Mutating a minibinder against a Roseobacteraceae toxin

The target was a toxin from Roseobacteraceae, or possibly one domain of it.

Target sequence: MSRVTFSPAAAADMDAIWDYTVNEWGADQADRYTDDIRDVCISLARGEKRGRIVDVREGYLKHAVGRHLVFFRSTDTGIEVIRILHQSMDVGRHL

Starting binder sequence: MTLKEVLEEFKEKVIKIFGEPPFDEDAIDQFLEDLEGKSKEEIKEMIENQLQQLYEGIYEGFHEKHSKEKVEEAQNIAEKTKEELLKLV

Predicted structure:
Amino acid sequence: MSRVTFSPAAAADMDAIWDYTVNEWGADQADRYTDDIRDVCISLARGEKRGRIVDVREGYLKHAVGRHLVFFRSTDTGIEVIRILHQSMDVGRHL
Amino acid sequence: MTLKEVLEEFKEKVIKIFGEPPFDEDAIDQFLEDLEGKSKEEIKEMIENQLQQLYEGIYEGFHEKHSKEKVEEAQNIAEKTKEELLKLV
């Protein structure tokens, strides 16, 4: 069974995304959007989607979802999500 | 024009407004890969959702450093881009 785990920082990123989205766009949108992020993570863990190499961090991969990037690494059983950052952020300063 | 060309033009327009792109360098290609094998109805839904996320992301990413007028200009371009993409499907 493919597994998705979230680092403490990634879990905090998800919470912040949910909170911001609720405040700006409403609870239904926040639930749908965070479910979309989780679905992408599951697809990555199953190999149904492929990440791209992150130049600034060896071993890290990235995949876009909506207005964010999921940063992750492959594990023996799936993936570990390291960070979920807004696409306009400076990746090098936040990884 | 192709879906890719429309999205690349959108990116270039946003760069002209803000001096930087609205998304990661691989985002367009990854979005187009996700469309492979989808029905027309699914593709339209994915376009609607993605451009809504770009609309929201433009505000989130740029509103603190740029004027309201620039943010609204970029958001209007995103809406027009959505309409163009939907016509191509």
């Amino acid at each position: 069974m493919s597994r998705v785990t979230f680092s403490p920082a990634a879990a905090a990123d998800m919470d912040a995304i949910w909170d911001y989205t609720v405040n700006e766009w409403g609870a239904d949108q926040a639930d749908r959007y965070t479910d979309d992020i989780r679905d992408v993570c599951i697809s990555l863990a199953r190999g149904e989607k492929r990440g791209r190499i992150v130049d600034v961090r060896e071993g890290y991969l990235k995949h876009a979802v909506g207005r964010h990037l999921v940063f992750f690494r492959s594990t023996d059983t799936g993936i570990e999500v390291i960070r979920i950052l807004h696409q306009s952020m400076d990746v090098g300063r936040h990884l | 024009m192709t879906l890719k060309e429309v999205l690349e033009e959108f990116k270039e327009k946003v760069i002209k407004i803000f001096g930087e792109p609205p998304f990661d360098e691989d985002a367009i290609d990854q979005f187009l890969e996700d469309l492979e094998g989808k029905s027309k109805e699914e593709i339209k839904e994915m376009i609607e959702n993605q451009l809504q996320q770009l609309y929201e992301g433009i505000y989130e990413g740029f509103h603190e450093k740029h004027s309201k007028e620039k943010v609204e200009e970029a958001q209007n371009i995103a809406e027009k881009t959505k309409e163009e993409l939907l016509k191509l499907v």

All structures and binding outcomes described here were computed predictions, not measurements.

Design 1. E60K changed a glutamate in binder helix 3 that packed against target Y20, R67 and H86, with a salt bridge to R67 and a hydrogen bond to H86. The starting design, our first working design, was predicted to remain by far the better binder. The variant had no reliable placement on the target, probably because lysine put a positive charge beside R67.

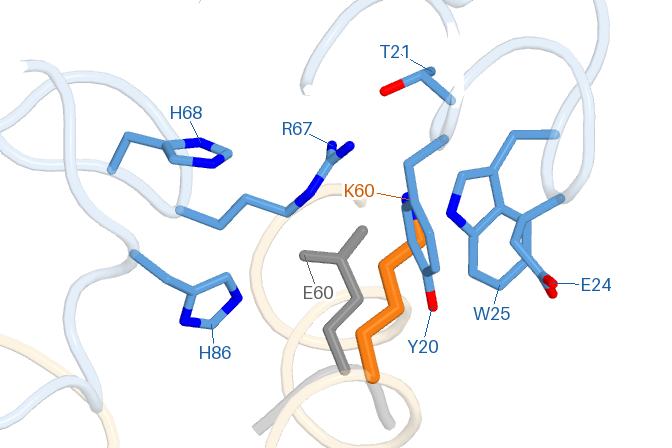
E60K overlaid on the earlier pose near target Y20, R67 and H86, with the old side chain gray, the new one orange and target residues blue. These views use one predicted model apiece and draw its polar contacts as dashes; a bond that most other predictions lack is treated as absent in the text.

Design 2. E60R put arginine in place of the same glutamate, the partner of target R67 and H86. The binder was now predicted to bind much less readily. Again the model could not settle on a pose, consistent with a site that disfavored positive charge.

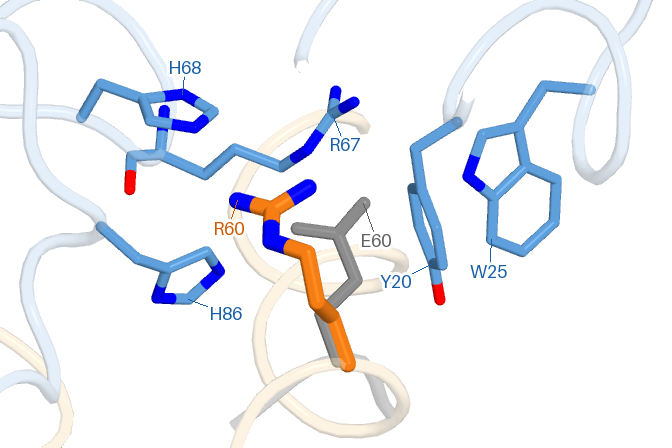
E60R overlaid on the earlier pose near target Y20, R67 and H86.

Design 3. Q30D changed a helix 2 glutamine that lay against target R52 and H63 and hydrogen-bonded to the backbone of A64. Following the mutation, the complex showed improved predicted binding. Aspartate kept that hydrogen bond, packed against target H63 and A64, and added a salt bridge to R52, the likely source of the gain. This became the working design.

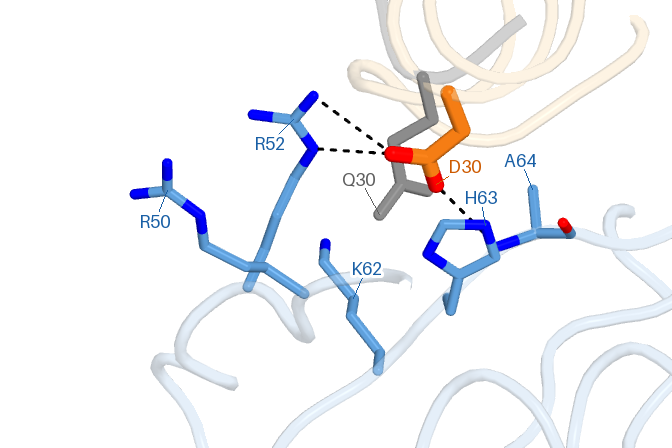
Q30D with target R52, H63 and A64.

Design 4. D24H and E60Q came together. In the binder loop, D24 had packed against target K62 and L69, paired with the charge of K62 and made a backbone hydrogen bond to Q87; E60 had engaged target Y20, R67 and H86. Of the two designs, the working design was predicted to bind far better. The variant docked differently, with H24 against target A64, H68, L69 and Q87, and Q60 beside W25 and Q29. Losing two salt bridges may have unseated it, though the mutations could not be judged separately.

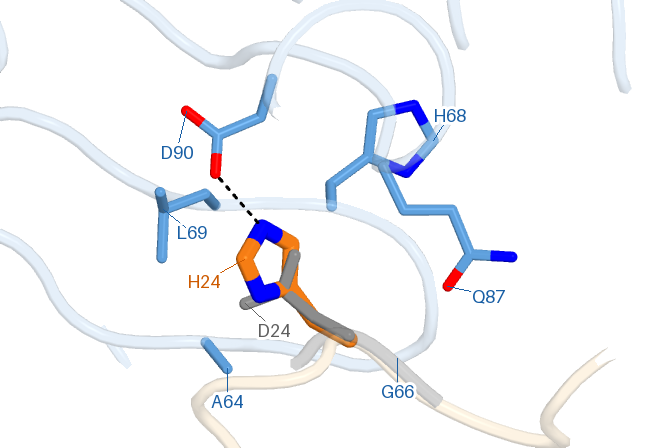
D24H, with the old binder overlaid on the new pose, near target A64, H68, L69 and Q87.

Design 5. E56A shortened a helix 3 glutamate that rested on target W25, hydrogen-bonded to Q29 and formed a salt bridge with R67. The working design was predicted to stay the better binder. Alanine still touched W25 but was presumably too short to replace the other contacts.

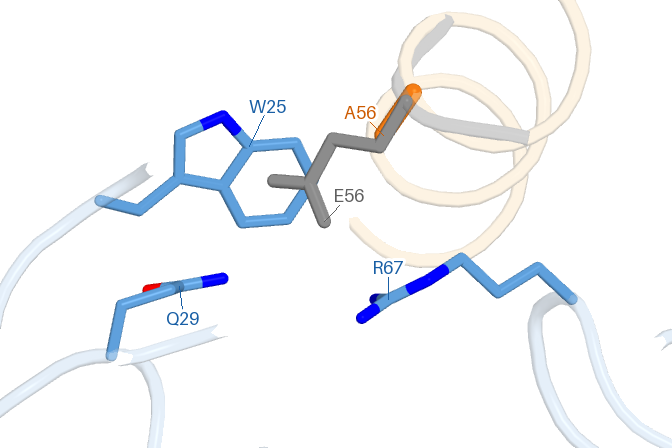
E56A with target W25, Q29 and R67.

Design 6. D30A removed the carboxylate that paired with target R52, at the position also contacting H63 and A64. The modelled binder now engaged the target much less readily. No dependable pose emerged. Since glutamine had been workable and aspartate better, the site seemed to need a polar group, ideally an acid.

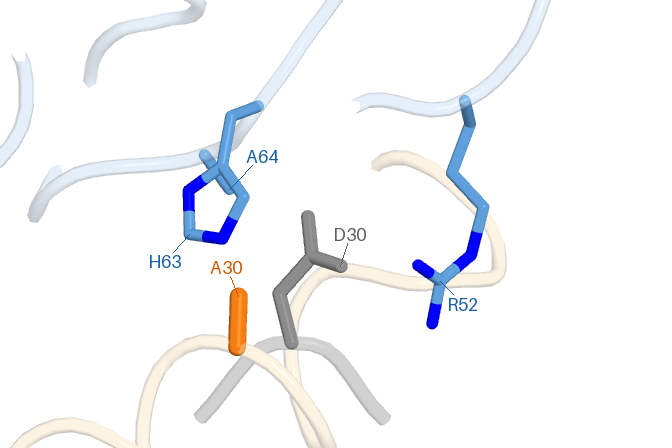
D30A with target R52, H63 and A64.

Design 7. E56D kept the charge but took one methylene from the side chain that reached target W25, Q29 and R67. Predicted binding was impaired. Aspartate retained only the W25 contact, and binder E60 lost its packing on R67 and its hydrogen bond to H86. Charge without reach was apparently insufficient.

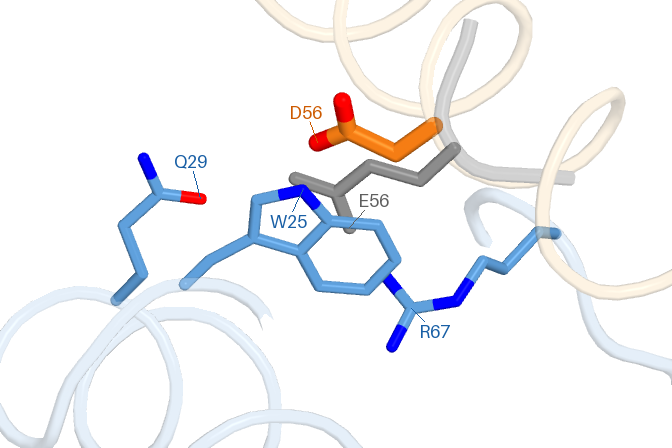
E56D with target W25, Q29 and R67.

Design 8. E56W placed a large aromatic ring where glutamate had met target W25, Q29 and R67. Between the variant and the working design, the prediction strongly favored the working design. Tryptophan packed only against W25. Binder P22 gained a backbone hydrogen bond to target Q87, but binder Q50 lost its bond to G66 and E60 its packing on H86, suggesting that the rigid ring displaced helix 3.

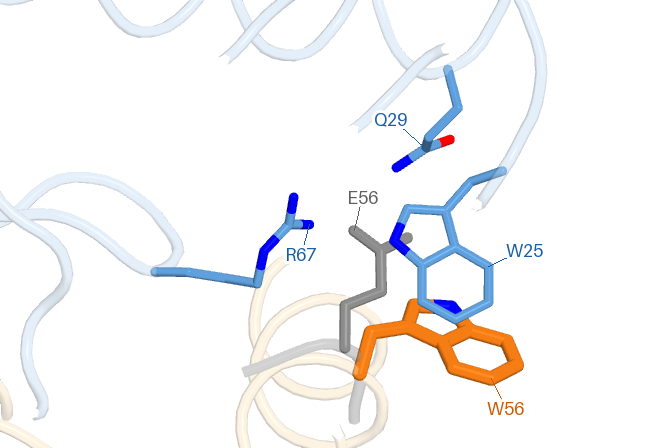
E56W with target W25, Q29 and R67.

Design 9. E60I put a branched hydrocarbon in place of the glutamate lying against target Y20, R67 and H86. The working design was expected to remain much the stronger binder. The variant could not be placed with confidence. Isoleucine added no positive charge, so losing glutamate's polar interactions was probably damaging in itself.

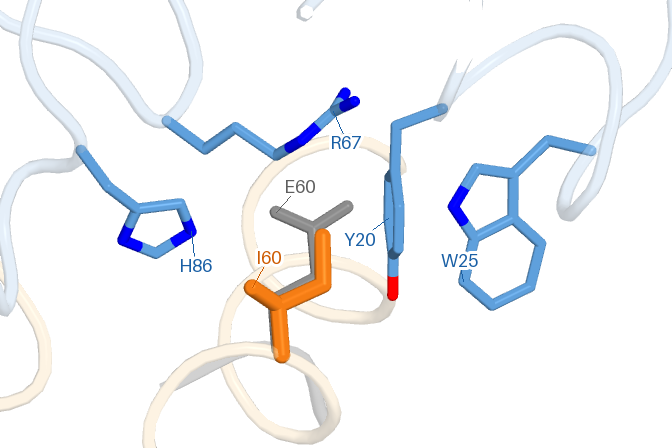
E60I overlaid on the earlier pose near target Y20, R67 and H86.

Design 10. E56M exchanged the glutamate contacting target W25, Q29 and R67 for an uncharged side chain. The binder was now predicted to bind more readily. Methionine packed against both W25 and R67, and binder Q52 picked up a hydrogen bond to Q29. A long, flexible chain seemed to matter more than the salt bridge, as alanine and aspartate were shorter and tryptophan bulkier. E56M was carried into the working design.

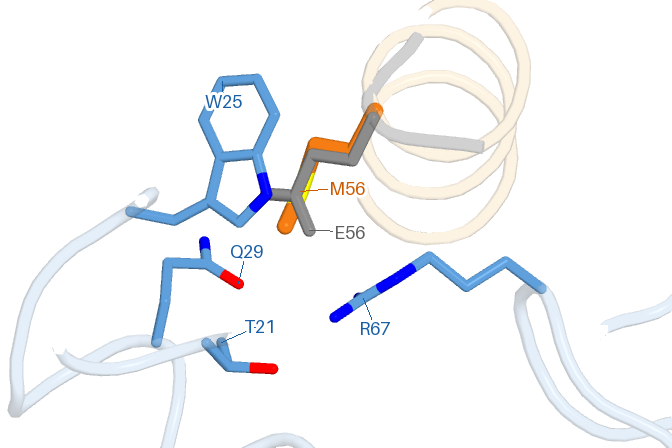
E56M with target W25, Q29 and R67.

Design 11. D34E and H63G were made together. Binder D34, in helix 2, had formed a salt bridge with target K49, while binder H63, in helix 3, had no consistent target contact. Following these mutations, predicted binding was severely impaired. There was no trustworthy pose to inspect. The longer acid may have fitted poorly, or glycine may have weakened the helix; neither was tested alone.

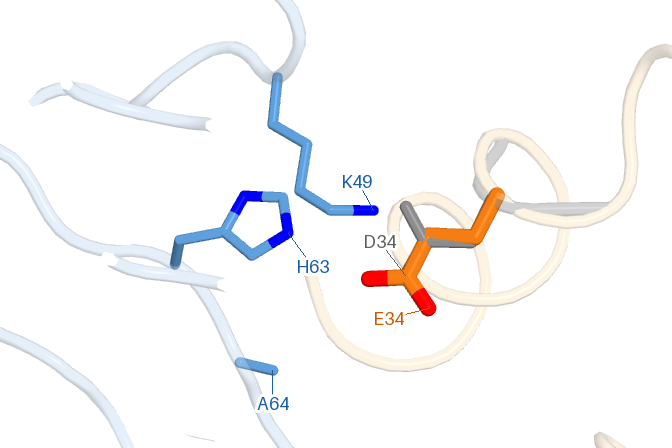
D34E overlaid on the earlier pose near target K49, H63 and A64.

Design 12. P22L and Q52E changed a loop proline that only grazed target Q87 and the helix 3 glutamine hydrogen-bonded to target Q29. Of the variant and the working design, the better predicted binder was the variant. L22 made a backbone-to-backbone hydrogen bond with target S88, and E52 kept the Q29 bond. Replacing proline frees an amide and relaxes the backbone, which may have helped, but this comparison could not divide the credit. Both mutations joined the working design.

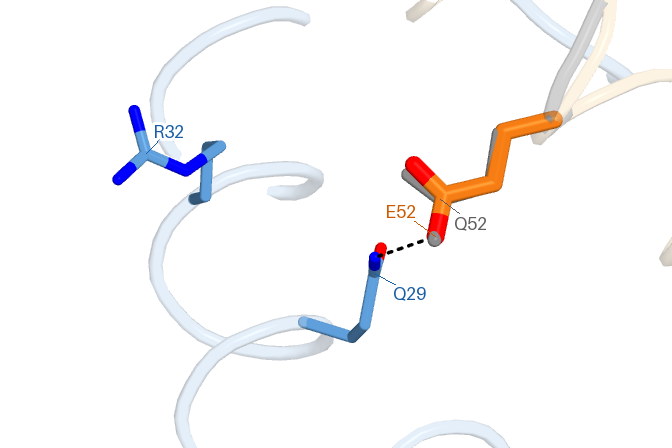
Q52E with target Q29 and R32.

Design 13. G61E added a side chain in helix 3 where glycine had only brushed target H86 and S88. The working design was predicted to remain the better binder. E61 packed against both residues and hydrogen-bonded to S88, and binder D34 gained packing on target K49, but the L22–S88 backbone bond disappeared. The glutamate may have crowded the binder loop away from S88.

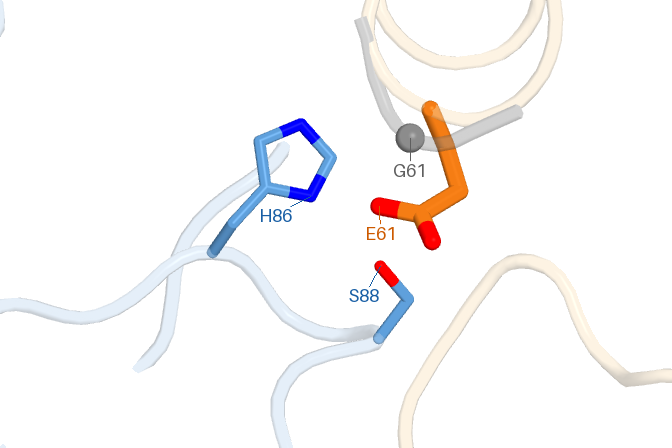
G61E with target H86 and S88.

Design 14. E33R reversed the charge of a helix 2 residue that formed salt bridges with target R50 and R52. The binder was now expected to bind less readily. R33 sat close to the like charge of R52, binder D30 lost its contacts with target A64, and binder Q50 its packing on G66. Repulsion probably loosened this side of the interface.

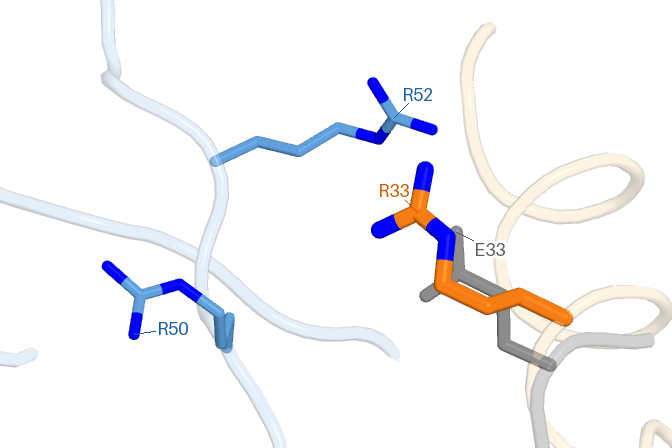
E33R with target R50 and R52.

Design 15. M46A trimmed a helix 3 methionine that had no persistent contact with the target. The complex showed essentially unchanged predicted binding. Alanine likewise stayed out of the interface, which probably explained the tolerance, and new contacts from binder D34 to target K49 and H63 brought no evident benefit. The working design kept M46.

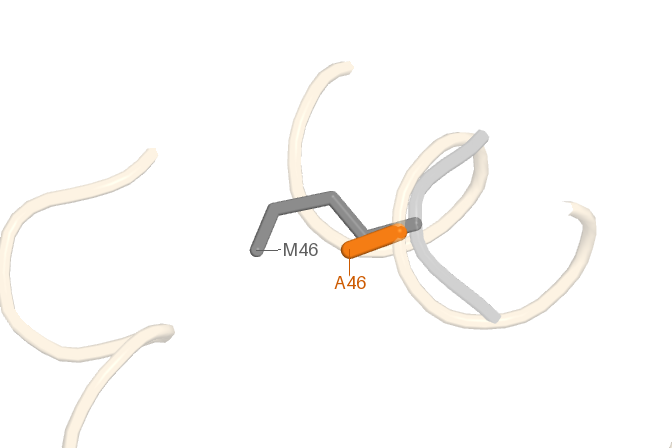
M46A, with no target residue near enough to be drawn.

Design 16. E60D and G61E altered neighboring binder residues. E60 had contacted target Y20, W25, R67 and H86, while G61 had scarcely reached H86 and S88. Of the two designs, the working design was the better predicted binder by a wide margin. D60 still engaged Y20, W25 and R67 but lost H86, which now bonded to E61, and the L22–S88 bond was again absent. The setback exceeded that of G61E alone, suggesting that glutamate's length mattered at position 60 as well as its charge.

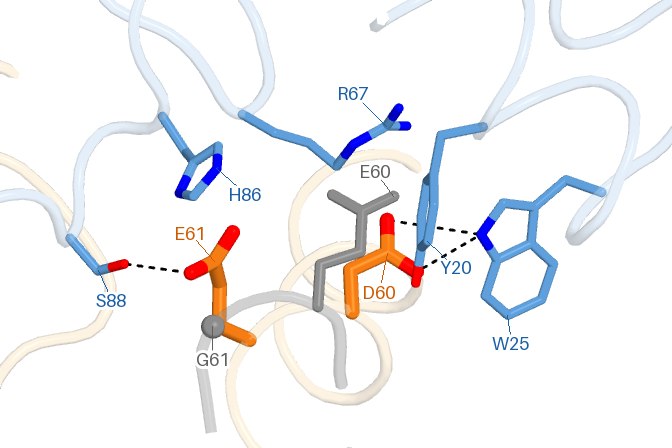
E60D and G61E with target Y20, W25, R67, H86 and S88.

Design 17. A27M lengthened a helix 2 residue that made only glancing contact with target A64 and Q87. The variant was predicted to roughly match the working design. Methionine packed against both residues, while binder Q50 lost its packing on target G66, so the changes may have cancelled. The mutation was not kept.

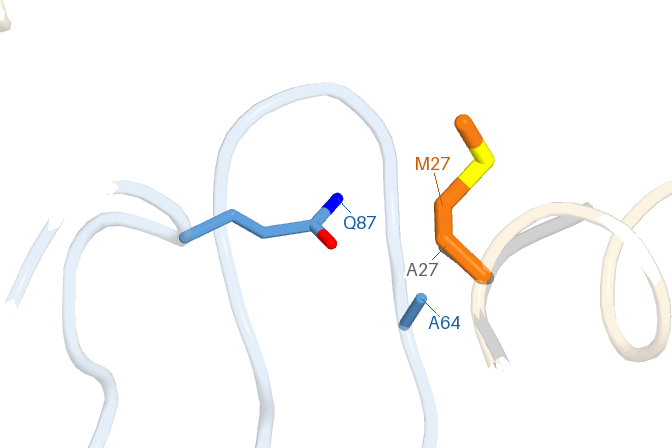
A27M with target A64 and Q87.

Design 18. L22P and G61E restored proline where leucine's backbone had bonded to target S88, and replaced the glycine near H86 and S88. The modelled binder now bound much less readily. P22 had no stable target contact, E61 engaged only S88, and binder D24 and Q50 lost packing on target K62 and G66, respectively. The drop was larger than with G61E alone, favoring leucine over proline in this background. G61E alone had already broken the S88 backbone bond, so that loss could not explain the difference.

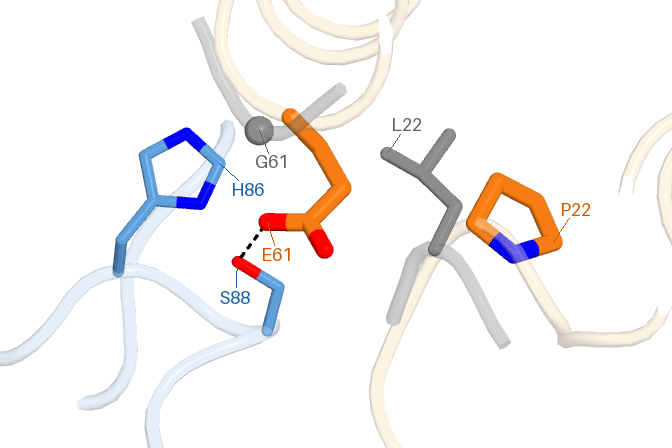
L22P and G61E with target H86 and S88.

The best design overall was design 12, carrying P22L, Q30D, Q52E and E56M. It was predicted to bind far better than the starting design, with a confidently modelled interface.

Final binder sequence: MTLKEVLEEFKEKVIKIFGEPLFDEDAIDDFLEDLEGKSKEEIKEMIENQLEQLYMGIYEGFHEKHSKEKVEEAQNIAEKTKEELLKLV

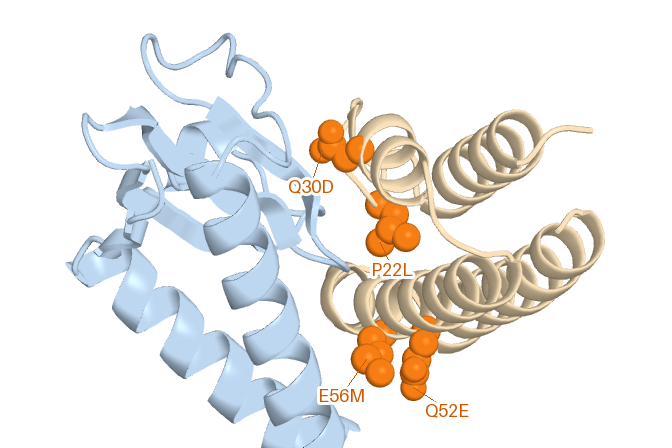
The final complex, with the target pale blue, the binder pale orange and the side chains differing from the start as orange spheres.

The predictions favored acidic binder residues facing the target's basic patch: D30 and E33 against R52, with E33 also reaching R50. Binder D24, E25 and D26 paired with target K62, and D34 with K49, although none was tested alone.

On helix 3, they favored glutamate at position 60, with the charge and reach to engage target R67 and H86, and a long, flexible methionine at 56 against W25 and R67. Binder Q50, E52 and Q53 supplied hydrogen bonds around target G66, Q29 and R67, while Y59 rested on W25. Near target S88, the preferred combination was leucine at binder position 22 and glycine at 61.

The changes they disfavored were positive charge at binder positions 33 and 60, isoleucine or a shorter acid at 60, alanine at 30, short or very bulky residues at 56, and glutamate at 61. Extra contacts alone, as at positions 27 and 61, did not improve predicted binding.